User: The target is a carrier domain-containing protein from a Marinilabiliales bacterium.

Target sequence: MELLINDFISKIENEFDDVAPGSVKPETKFRDHFDWTSVNALVLFSMINVEYNVTLSAEDLHKSVTVEDLFNIIVSKTNNG

Starting antibody Fv, numbered sequentially along each chain: VH: QVQLVQSGAEVKKPGSSVKVSCKASGGTSNKYIISWVRQAPGQGLEWMGWIAAFIDLTNYAQKFQGRVIITADESSNTAYMELNSLKSEDTAVYYCAKLNLGIDPGPDSGPVFILDIWGQGTMVTVSS VL: DIVLTQTPLSLPVSLGDQASISCRSSQSLVNSKGITVLHWYLQKPGQSPKLLIYKVSNRYSGVPDRFSGSGSGTDFTLKISRVEAEDLGVYFCSQTLRRPQTTFGAGTKLELK

Predicted starting complex, target first:
């Protein structure tokens, strides 16, 4: 199934009530844009797990800066499965 | 398949600390999110906090902030809950439980955070 | 804070009876995605709690179809169409709206008359 970054962005905007629709771009730095707490980090991890069947590692999350970085990891792990 | 096995019962004096262990075994993954829930005698269930050690995240219920420390040893698939400054009101059975994020995976399902697998419980008695 | 109020607190039954347990929430449990995050657990005597029903009406793996959940918004019901001895214990409703925080109702003890 083809993965689209705009679908991923939409899922992020829908998952976080305090994120305005249209405010997220591929280059958005998610730690700056979201209130980056352990709760919100787990929510982001969990949404990716549920919606894409992908389990991020600590290294994946640590090395990612932008929304596009996360999306590229999702694509990579989905294509390997 | 995955099973959570907890350490044995403990008797403690007020002012001391207890550390309960929870070992995950029998699963195909070592990436577990472990939640801690307690049950005082004759009372309901009270959530304490969780750990996702594999992504270096923890969170505590506000009631226990400052008294509870939840840790894990990934090499042994064991989570720990330490409760400090024990009072008689802390007498309870302490459970660990596995957090299931997507019990119905699929489009637009979203994470739901359900506790699907529970340990057997650890009785902690605080008495003077 | 979200408060879950279960009624009754004790429900004496005979084997074969229908049983109905209520859980009422102080706030709507519908999340921003339209999913209602109300769940039910059964704790049999001397055992840990076990997941019974999730998202109002979905039976967990291995749960018999005599168990059914219903409700919306703030008012929820767990029904057992024909009580068996293995169904005795304490039923807890639970919510996960303020994720990952979980709160529980006080429980309903299903017991023999």
């Amino acid at each position: 199934m083809e993965l689209l970054i705009n679908d991923f962005i939409s899922k992020i905007e829908n998952e976080f009530d305090d994120v305005a629709p249209g405010s997220v771009k591929p280059e958005t730095k998610f730690r700056d844009h979201f209130d980056w707490t352990s709760v919100n980090a787990l929510v982001l991890f969990s949404m990716i797990n549920v919606e894409y069947n992908v389990t991020l590692s600590a290294e994946d999350l640590h090395k990612s800066v932008t929304v596009e970085d996360l999306f590229n990891i999702i694509v990579s792990k989905t294509n390997n499965g | 398949q995955v099973q959570l096995v907890q350490s044995g019962a403990e008797v403690k004096k007020p002012g001391s600390s207890v550390k309960v262990s929870c070992k995950a075994s029998g699963g195909t993954s070592n990436k577990y999110i472990i939640s801690w829930v307690r049950q005082a005698p004759g009372q309901g269930l009270e959530w304490m906090g969780w750990i996702a050690a594999f992504i270096d995240l923890t969170n505590y219920a506000q009631k226990f902030q400052g008294r509870v420390i939840i840790t894990a040893d990934e090499s042994s698939n064991t989570a720990y809950m330490e409760l400090n400054s024990l009072k008689s009101e802390d007498t309870a059975v302490y459970y660990c439980a596995k957090l299931n994020l997507g019990i119905d995976p699929g489009p637009d399902s979203g994470p739901v955070f359900i506790l699907d697998i529970w340990g057997q419980g650890t009785m902690v008695t605080v008495s003077s | 804070d979200i408060v879950l109020t279960q009624t009754p607190l004790s429900l004496p039954v005979s084997l074969g009876d229908q049983a109905s347990i209520s859980c009422r929430s102080s706030q709507s449990l519908v999340n921003s995605k339209g999913i209602t995050v109300l769940h039910w657990y059964l704790q049999k005597p001397g055992q840990s709690p076990k997941l019974l029903i999730y998202k109002v009406s979905n039976r967990y793996s291995g749960v018999p179809d005599r168990f059914s959940g219903s409700g919306s918004g703030t008012d929820f019901t767990l029904k057992i169409s024909r009580v068996e001895a293995e169904d005795l214990g304490v039923y807890f409703c639970s919510q996960t709206l303020r994720r990952p925080q979980t709160t529980f109702g006080a429980g309903t003890k299903l017991e023999l008359k």

Advisor: All structures and binding effects here come from computed models of the complex, not from measurements.

User: What does heavy-chain L57T+P111K+F113H do?

Advisor: Leu57 rests against target Ser38, Ala41 and Leu42, Pro111 against Ser46, and Phe113 against Leu42, Val43 and Ser46. The design ranks far worse than the start. It has no reliable docked position, so new contacts are unknown, but three polar replacements probably suit this largely nonpolar helix poorly.

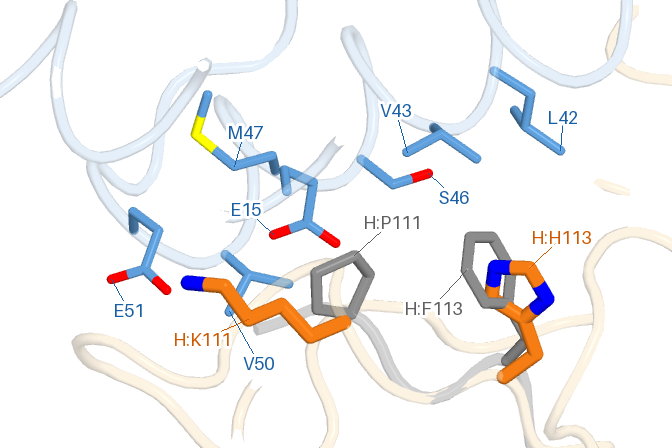
Heavy-chain P111K+F113H overlaid on the earlier pose near target Leu42, Val43 and Ser46, with old side chains gray, new ones orange and target residues blue. In every panel, a dashed line is a polar contact in that particular model; the text goes by what most predictions agree on, which may be fewer bonds.

User: What about heavy-chain L57V+P111A with light-chain K33Y?

Advisor: Leu57 and Pro111 touch that helix, while Lys33 forms salt bridges with target Glu15 and Glu51. Computed binding goes down, and the start remains the current lead. The antibody's placement is uncertain; smaller nonpolar side chains and the lost charge could each contribute.

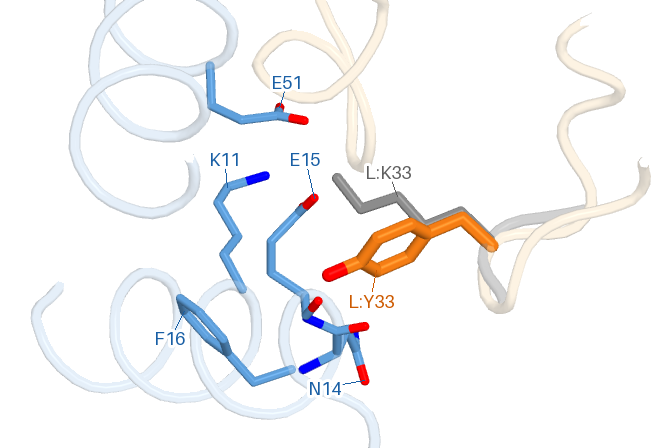
Light-chain K33Y overlaid on the earlier pose near target Glu15 and Glu51.

User: And heavy-chain L57Y alone?

Advisor: The leucine lies against target Ser38, Ala41 and Leu42. Tyrosine is predicted to weaken binding. No dependable pose emerges, though the site may fit leucine's shape better than a long aromatic ring.

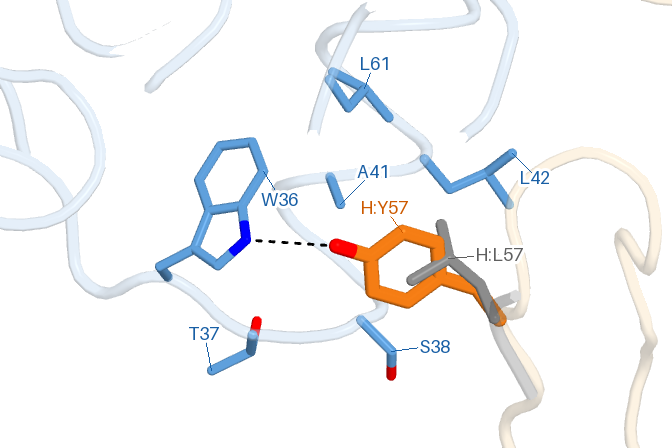
Heavy-chain L57Y near target Ser38, Ala41 and Leu42.

User: How does heavy-chain D56E+L101V+P111L fare?

Advisor: Asp56 has no consistent contact, while Leu101 and Pro111 both touch target Ser46. This design ranks better and becomes the current lead. Glu56 reaches target Ala58, Val101 keeps Ser46, and Leu111 spreads across Glu15, Val43, Ser46, Met47 and Val50. Heavy-chain Asp108 loses a backbone hydrogen bond to target Glu51. The broader packing plausibly outweighs that loss, although the three effects are not separated here.

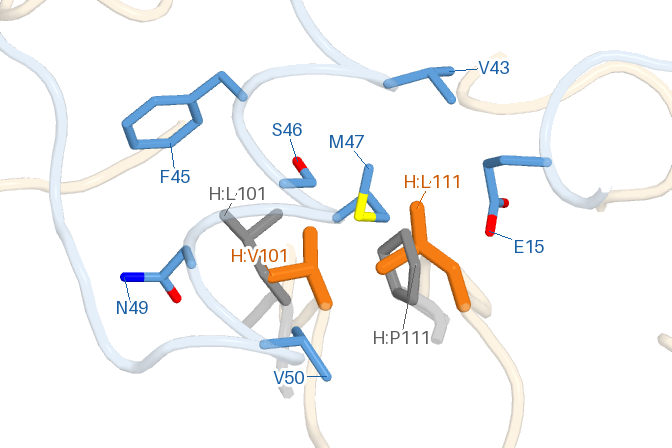
Heavy-chain P111L+L101V near target Val43, Ser46, Met47 and Val50.

User: What happens with heavy-chain L57D+L111D+F113M?

Advisor: Together, the old residues cover the target helix from Ser38 to Val50. The predicted effect is strongly negative. The models settle on no trustworthy arrangement, perhaps because burying two carboxylates against nonpolar surface is costly.

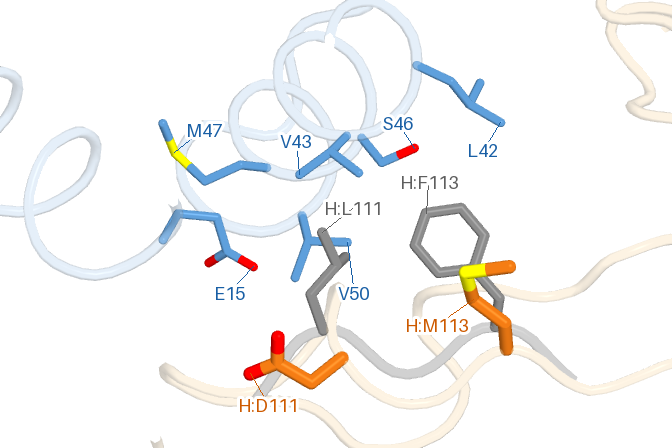
Heavy-chain L111D+F113M overlaid on the earlier pose near target Leu42, Val43 and Met47.

User: What does heavy-chain I55N change?

Advisor: Ile55 sits against target Phe45 and Ser57. The design is predicted to bind worse. Asn55 only grazes those residues and their neighbors, and heavy-chain Glu56 slips off target Ala58. A small amide is probably a poor substitute for hydrocarbon beside the Phe45 ring.

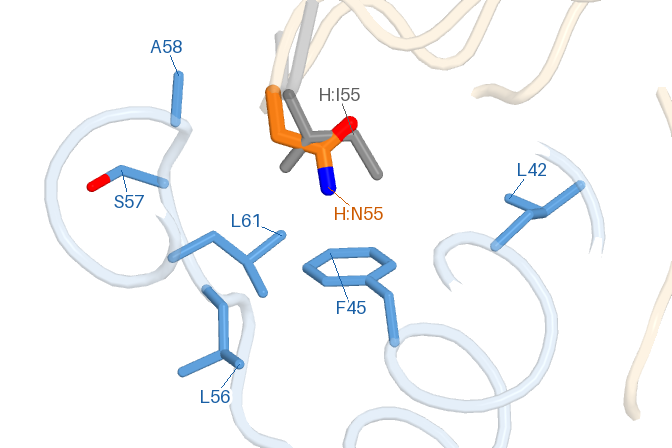
Heavy-chain I55N near target Phe45, Ser57 and Ala58.

User: And heavy-chain I33F+A52Y with light-chain K33Q?

Advisor: Ile33 contacts target Leu42, Ala52 just brushes it, and Lys33 pairs with target Glu15. Computed binding goes down sharply. Phe33 keeps Leu42, Tyr52 meets Leu42 and Phe45, and Gln33 hydrogen-bonds to Glu15. Heavy-chain Ile55 gains target Ala58, but Glu56 loses it, and Phe54 loses both its Phe45 contact and its backbone bond to Ala58. The added rings may push this loop out of position.

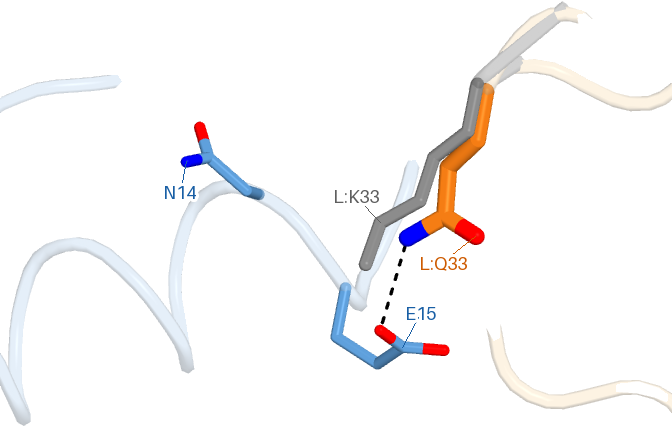
Light-chain K33Q near target Asn14 and Glu15.

User: What about heavy-chain L57G+N59D+F113I?

Advisor: Leu57 and Phe113 share target Leu42 among their contacts, and Asn59 hydrogen-bonds to target Ser38. This ranks far worse than the current lead. It cannot be placed reliably, but removing one nonpolar side chain and shrinking another likely strips away packing.

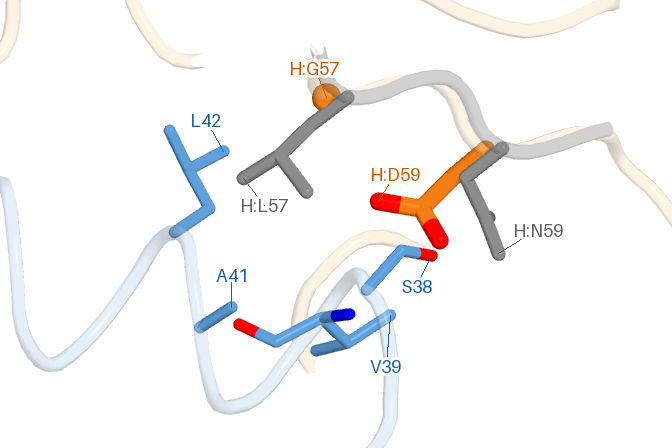
Heavy-chain L57G+N59D overlaid on the earlier pose near target Ser38 and Leu42.

User: How about heavy-chain W50M+F54W with light-chain K33Q?

Advisor: Trp50 covers target Ser38 and Leu42, Phe54 touches Phe45 and bonds backbone to backbone with Ala58, and Lys33 pairs with Glu15. The combination is predicted to weaken binding. Met50 scarcely reaches Leu42, Trp54 shifts to target Thr55 and the Leu56 backbone, and Gln33 trades the salt bridge for a hydrogen bond. Heavy-chain Ile33 also leaves Leu42, and light-chain Arg99 loses its bond to the Glu15 backbone. Thinner coverage of Leu42 is one possible cause.

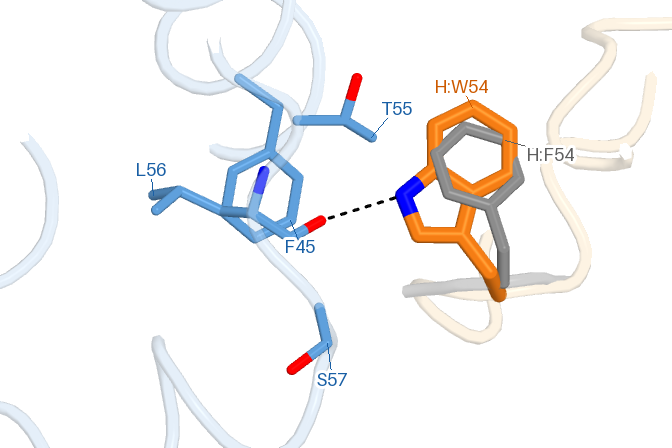
Heavy-chain F54W near target Phe45, Thr55 and Leu56.

User: What does heavy-chain L111A do?

Advisor: Leu111 spans target Glu15, Val43, Ser46, Met47 and Val50. The predicted effect is negative. Alanine makes only glancing contact with Glu15, Ser46 and Val50. As a lone substitution, it suggests that leucine's reach across this patch matters.

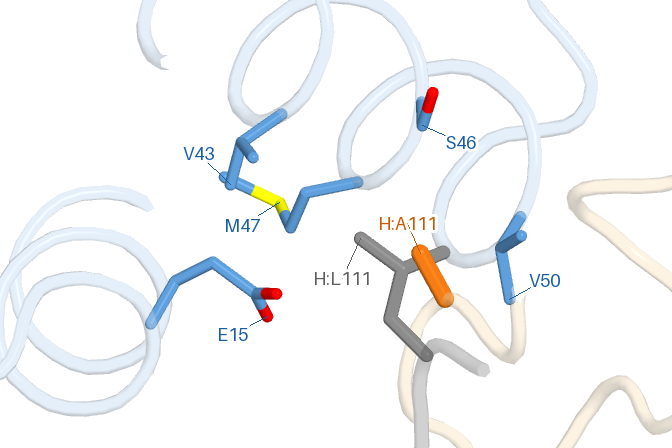
Heavy-chain L111A near target Val43, Met47 and Val50.

User: And heavy-chain I33L+I55S+E56D?

Advisor: Ile33 touches target Leu42, Ile55 touches Phe45 and Ser57, and Glu56 touches Ala58. The design is predicted to bind far worse. Leu33 holds its contact, but Ser55 and Asp56 hardly reach the target. Heavy-chain Trp50 and Leu57 both lose target Ser38, and Leu57 also loses Leu42. Shortening two adjacent side chains may loosen the whole loop.

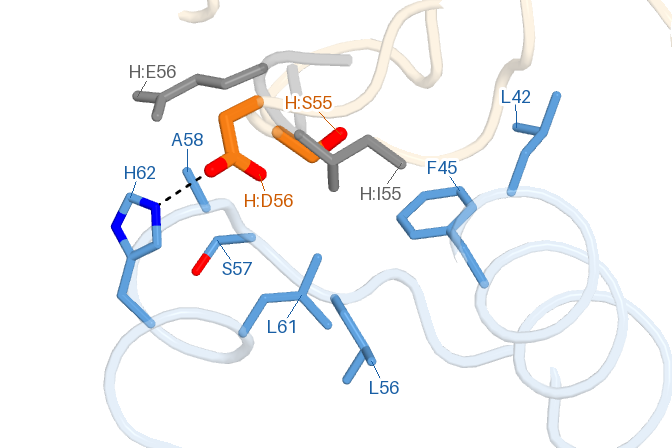
Heavy-chain I55S+E56D near target Phe45, Ser57 and Ala58.

User: What happens with heavy-chain N59L?

Advisor: Asn59 hydrogen-bonds to target Ser38. Computed binding goes down. Leu59 merely skims target Val39, and the backbone bond from heavy-chain Thr58 to Ser38 disappears too. The serine seems to need a polar partner, which leucine's side chain cannot supply.

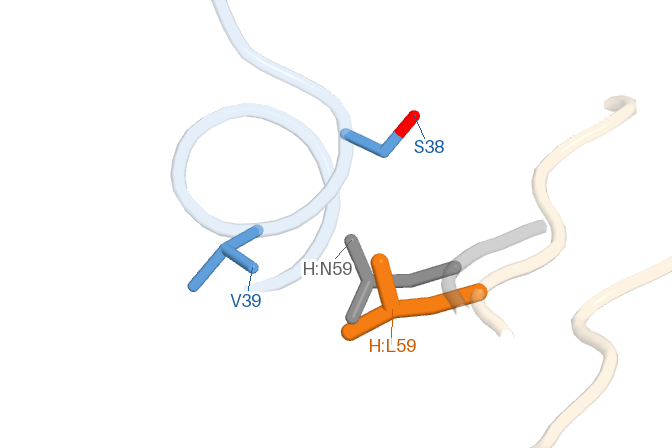
Heavy-chain N59L near target Ser38 and Val39.

User: What about heavy-chain F54Q+T58S with light-chain R99G?

Advisor: Phe54 meets target Phe45 and Ala58, and Thr58's backbone bonds to Ser38. Arg99 touches target Val43 and holds Glu15 by a salt bridge and a hydrogen bond. The design ranks about the same, so the current lead stays. Gln54 keeps the Ala58 backbone bond and lies against target Phe45 and Thr55, Ser58 only brushes Ser38, and Gly99 has no lasting contact. Heavy-chain Leu57 loses target Leu42, and light-chain Pro100 loses Val39. The contacts do not explain why these losses cost so little.

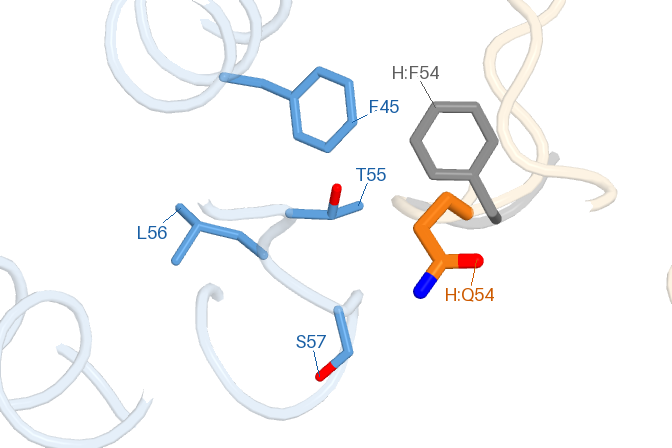
Heavy-chain F54Q near target Phe45 and Thr55.

User: And heavy-chain T58H alone?

Advisor: Thr58 bonds to target Ser38 through its backbone. Histidine is predicted to strengthen binding, making this the current lead. The backbone bond persists, while heavy-chain Trp50 picks up target Val39 and light-chain Lys33 picks up Asn14. The histidine side chain adds no contact, so its benefit may be indirect, perhaps through loop shape.

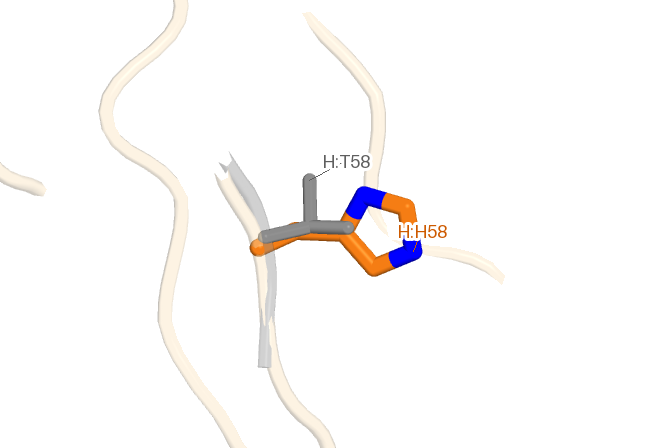
Heavy-chain T58H, with no target residue near enough to be drawn.

User: How does heavy-chain F54Y+I55L+P105S fare?

Advisor: Phe54 meets target Phe45 and Ala58, Ile55 rests on Phe45, Ser57 and Leu61, and Pro105 grazes Val50. Computed binding goes up, and all three substitutions join the current lead. Tyr54 keeps the Ala58 backbone bond but now leans on target Thr55, Leu55 retains Phe45 and Ser57, and Ser105 makes no stable contact. These contacts reveal no clear cause, and no single substitution can take the credit.

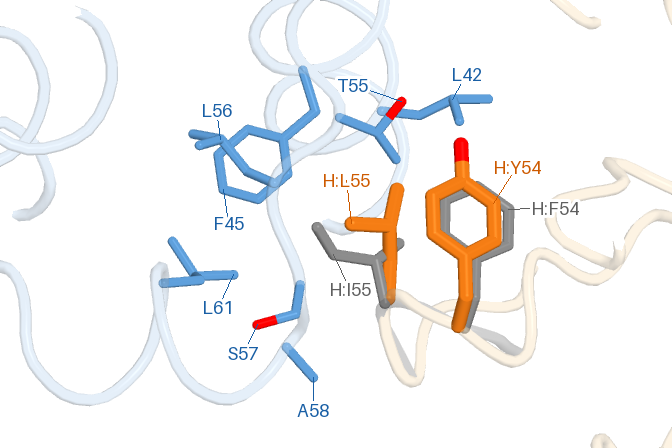
Heavy-chain I55L+F54Y near target Phe45, Thr55, Ser57 and Ala58.

User: What does heavy-chain H58K with light-chain T36N+R98Q do?

Advisor: His58's backbone bonds to target Ser38, while Thr36 and Arg98 have no regular target partner. Predicted binding is essentially unchanged, and the substitutions are not kept. Lys58 makes the same bond, as a backbone interaction allows, and both light-chain positions remain unengaged.

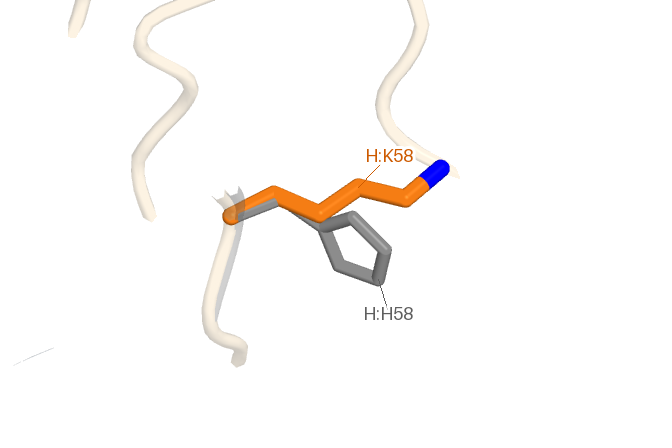
Heavy-chain H58K, with no target residue within drawing range.

User: And heavy-chain I33V with light-chain V56A+T102P?

Advisor: Ile33 touches target Leu42; Val56 and Thr102 make no persistent contact. The predicted effect is neutral, and the current lead stands. Val33 still reaches Leu42, so the shorter branch appears sufficient, and the light-chain replacements add no contact. Heavy-chain Asp108 gains a salt bridge to target Lys11 and a backbone bond to Glu51, possibly offset by that glutamate's like charge.

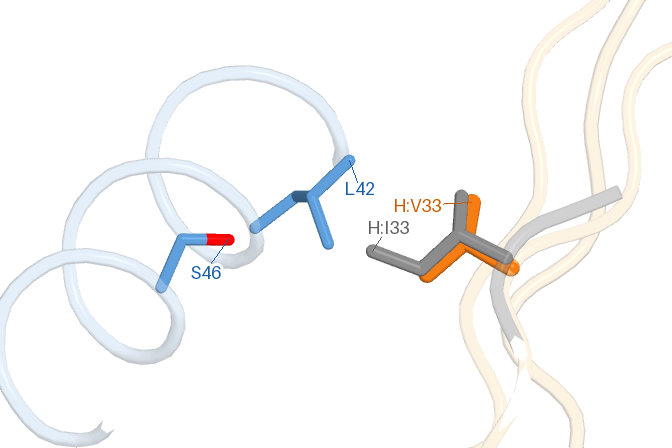
Heavy-chain I33V near target Leu42 and Ser46.

User: What about heavy-chain L57Y+H58L with light-chain S32Y?

Advisor: Leu57 covers target Ser38, Ala41 and Leu42, His58 bonds to Ser38, and Ser32 hydrogen-bonds to Asp17. The design ranks far worse. Tyr57 hydrogen-bonds to target Trp36 and touches Ser38, Ala41, Phe45 and Leu61, but leaves Leu42. Leu58 keeps the backbone bond, Tyr32 bonds to target Glu15 and lies against Asp17, and heavy-chain Trp50 loses target Val39. The extra contacts may come with strain, consistent with L57Y alone, though the other substitutions could contribute.

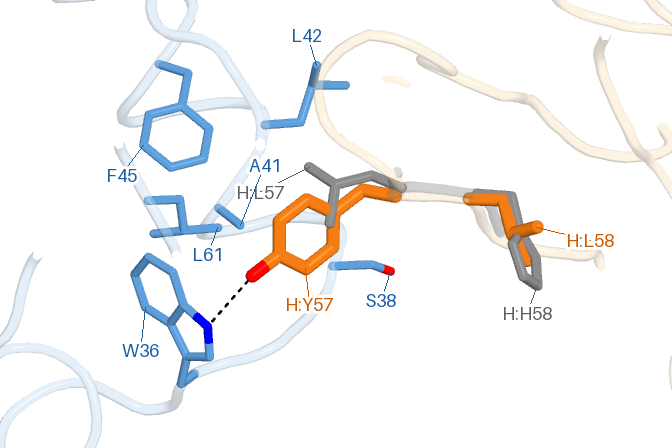
Heavy-chain L57Y+H58L near target Trp36, Ser38, Phe45 and Leu61.

User: Which design is best overall, and what does this target want?

Advisor: The best carries heavy-chain F54Y+I55L+D56E+T58H+L101V+P105S+P111L with the original light chain. It ranks far better than the start, and its interface is modelled with confidence.

Final sequence: VH: QVQLVQSGAEVKKPGSSVKVSCKASGGTSNKYIISWVRQAPGQGLEWMGWIAAYLELHNYAQKFQGRVIITADESSNTAYMELNSLKSEDTAVYYCAKLNVGIDSGPDSGLVFILDIWGQGTMVTVSS VL: DIVLTQTPLSLPVSLGDQASISCRSSQSLVNSKGITVLHWYLQKPGQSPKLLIYKVSNRYSGVPDRFSGSGSGTDFTLKISRVEAEDLGVYFCSQTLRRPQTTFGAGTKLELK

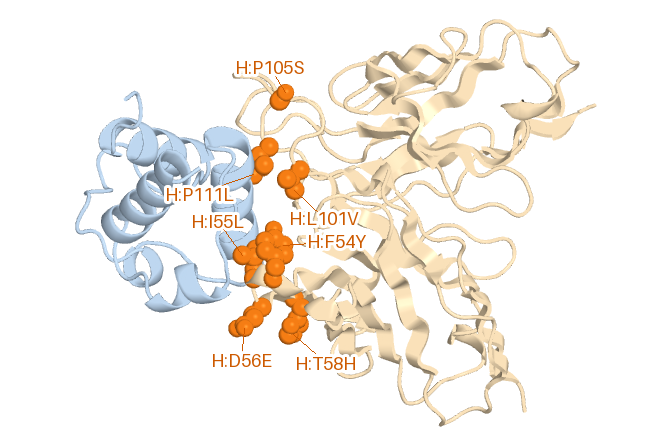
The whole final complex, with the target pale blue, the binder pale orange and side chains that differ from the start as orange spheres.

The predictions favor nonpolar coverage of the target helix from Ser38 to Val50. On the heavy chain, single substitutions support leucine at 111 across target Val43, Met47 and Val50, leucine at 57 beside Ala41 and Leu42, and a branched hydrocarbon at 55 against Phe45. Heavy-chain Trp50 and Phe113 also look worth keeping, although they change only in combinations.

Around that core, the models favor heavy-chain Asn59 and the His58 backbone bonding to target Ser38, and the backbone of heavy-chain position 54 bonding to target Ala58. In the best design, heavy-chain Glu56 reaches target Ala58 and His62, while light-chain Ser32, Lys33 and Arg99 engage target Asp17 and Glu15, though Arg99 may be dispensable.

The predictions argue against small or polar replacements in the nonpolar core, tyrosine at heavy-chain 57, leucine at 59, and bulky rings at 33 and 52 together.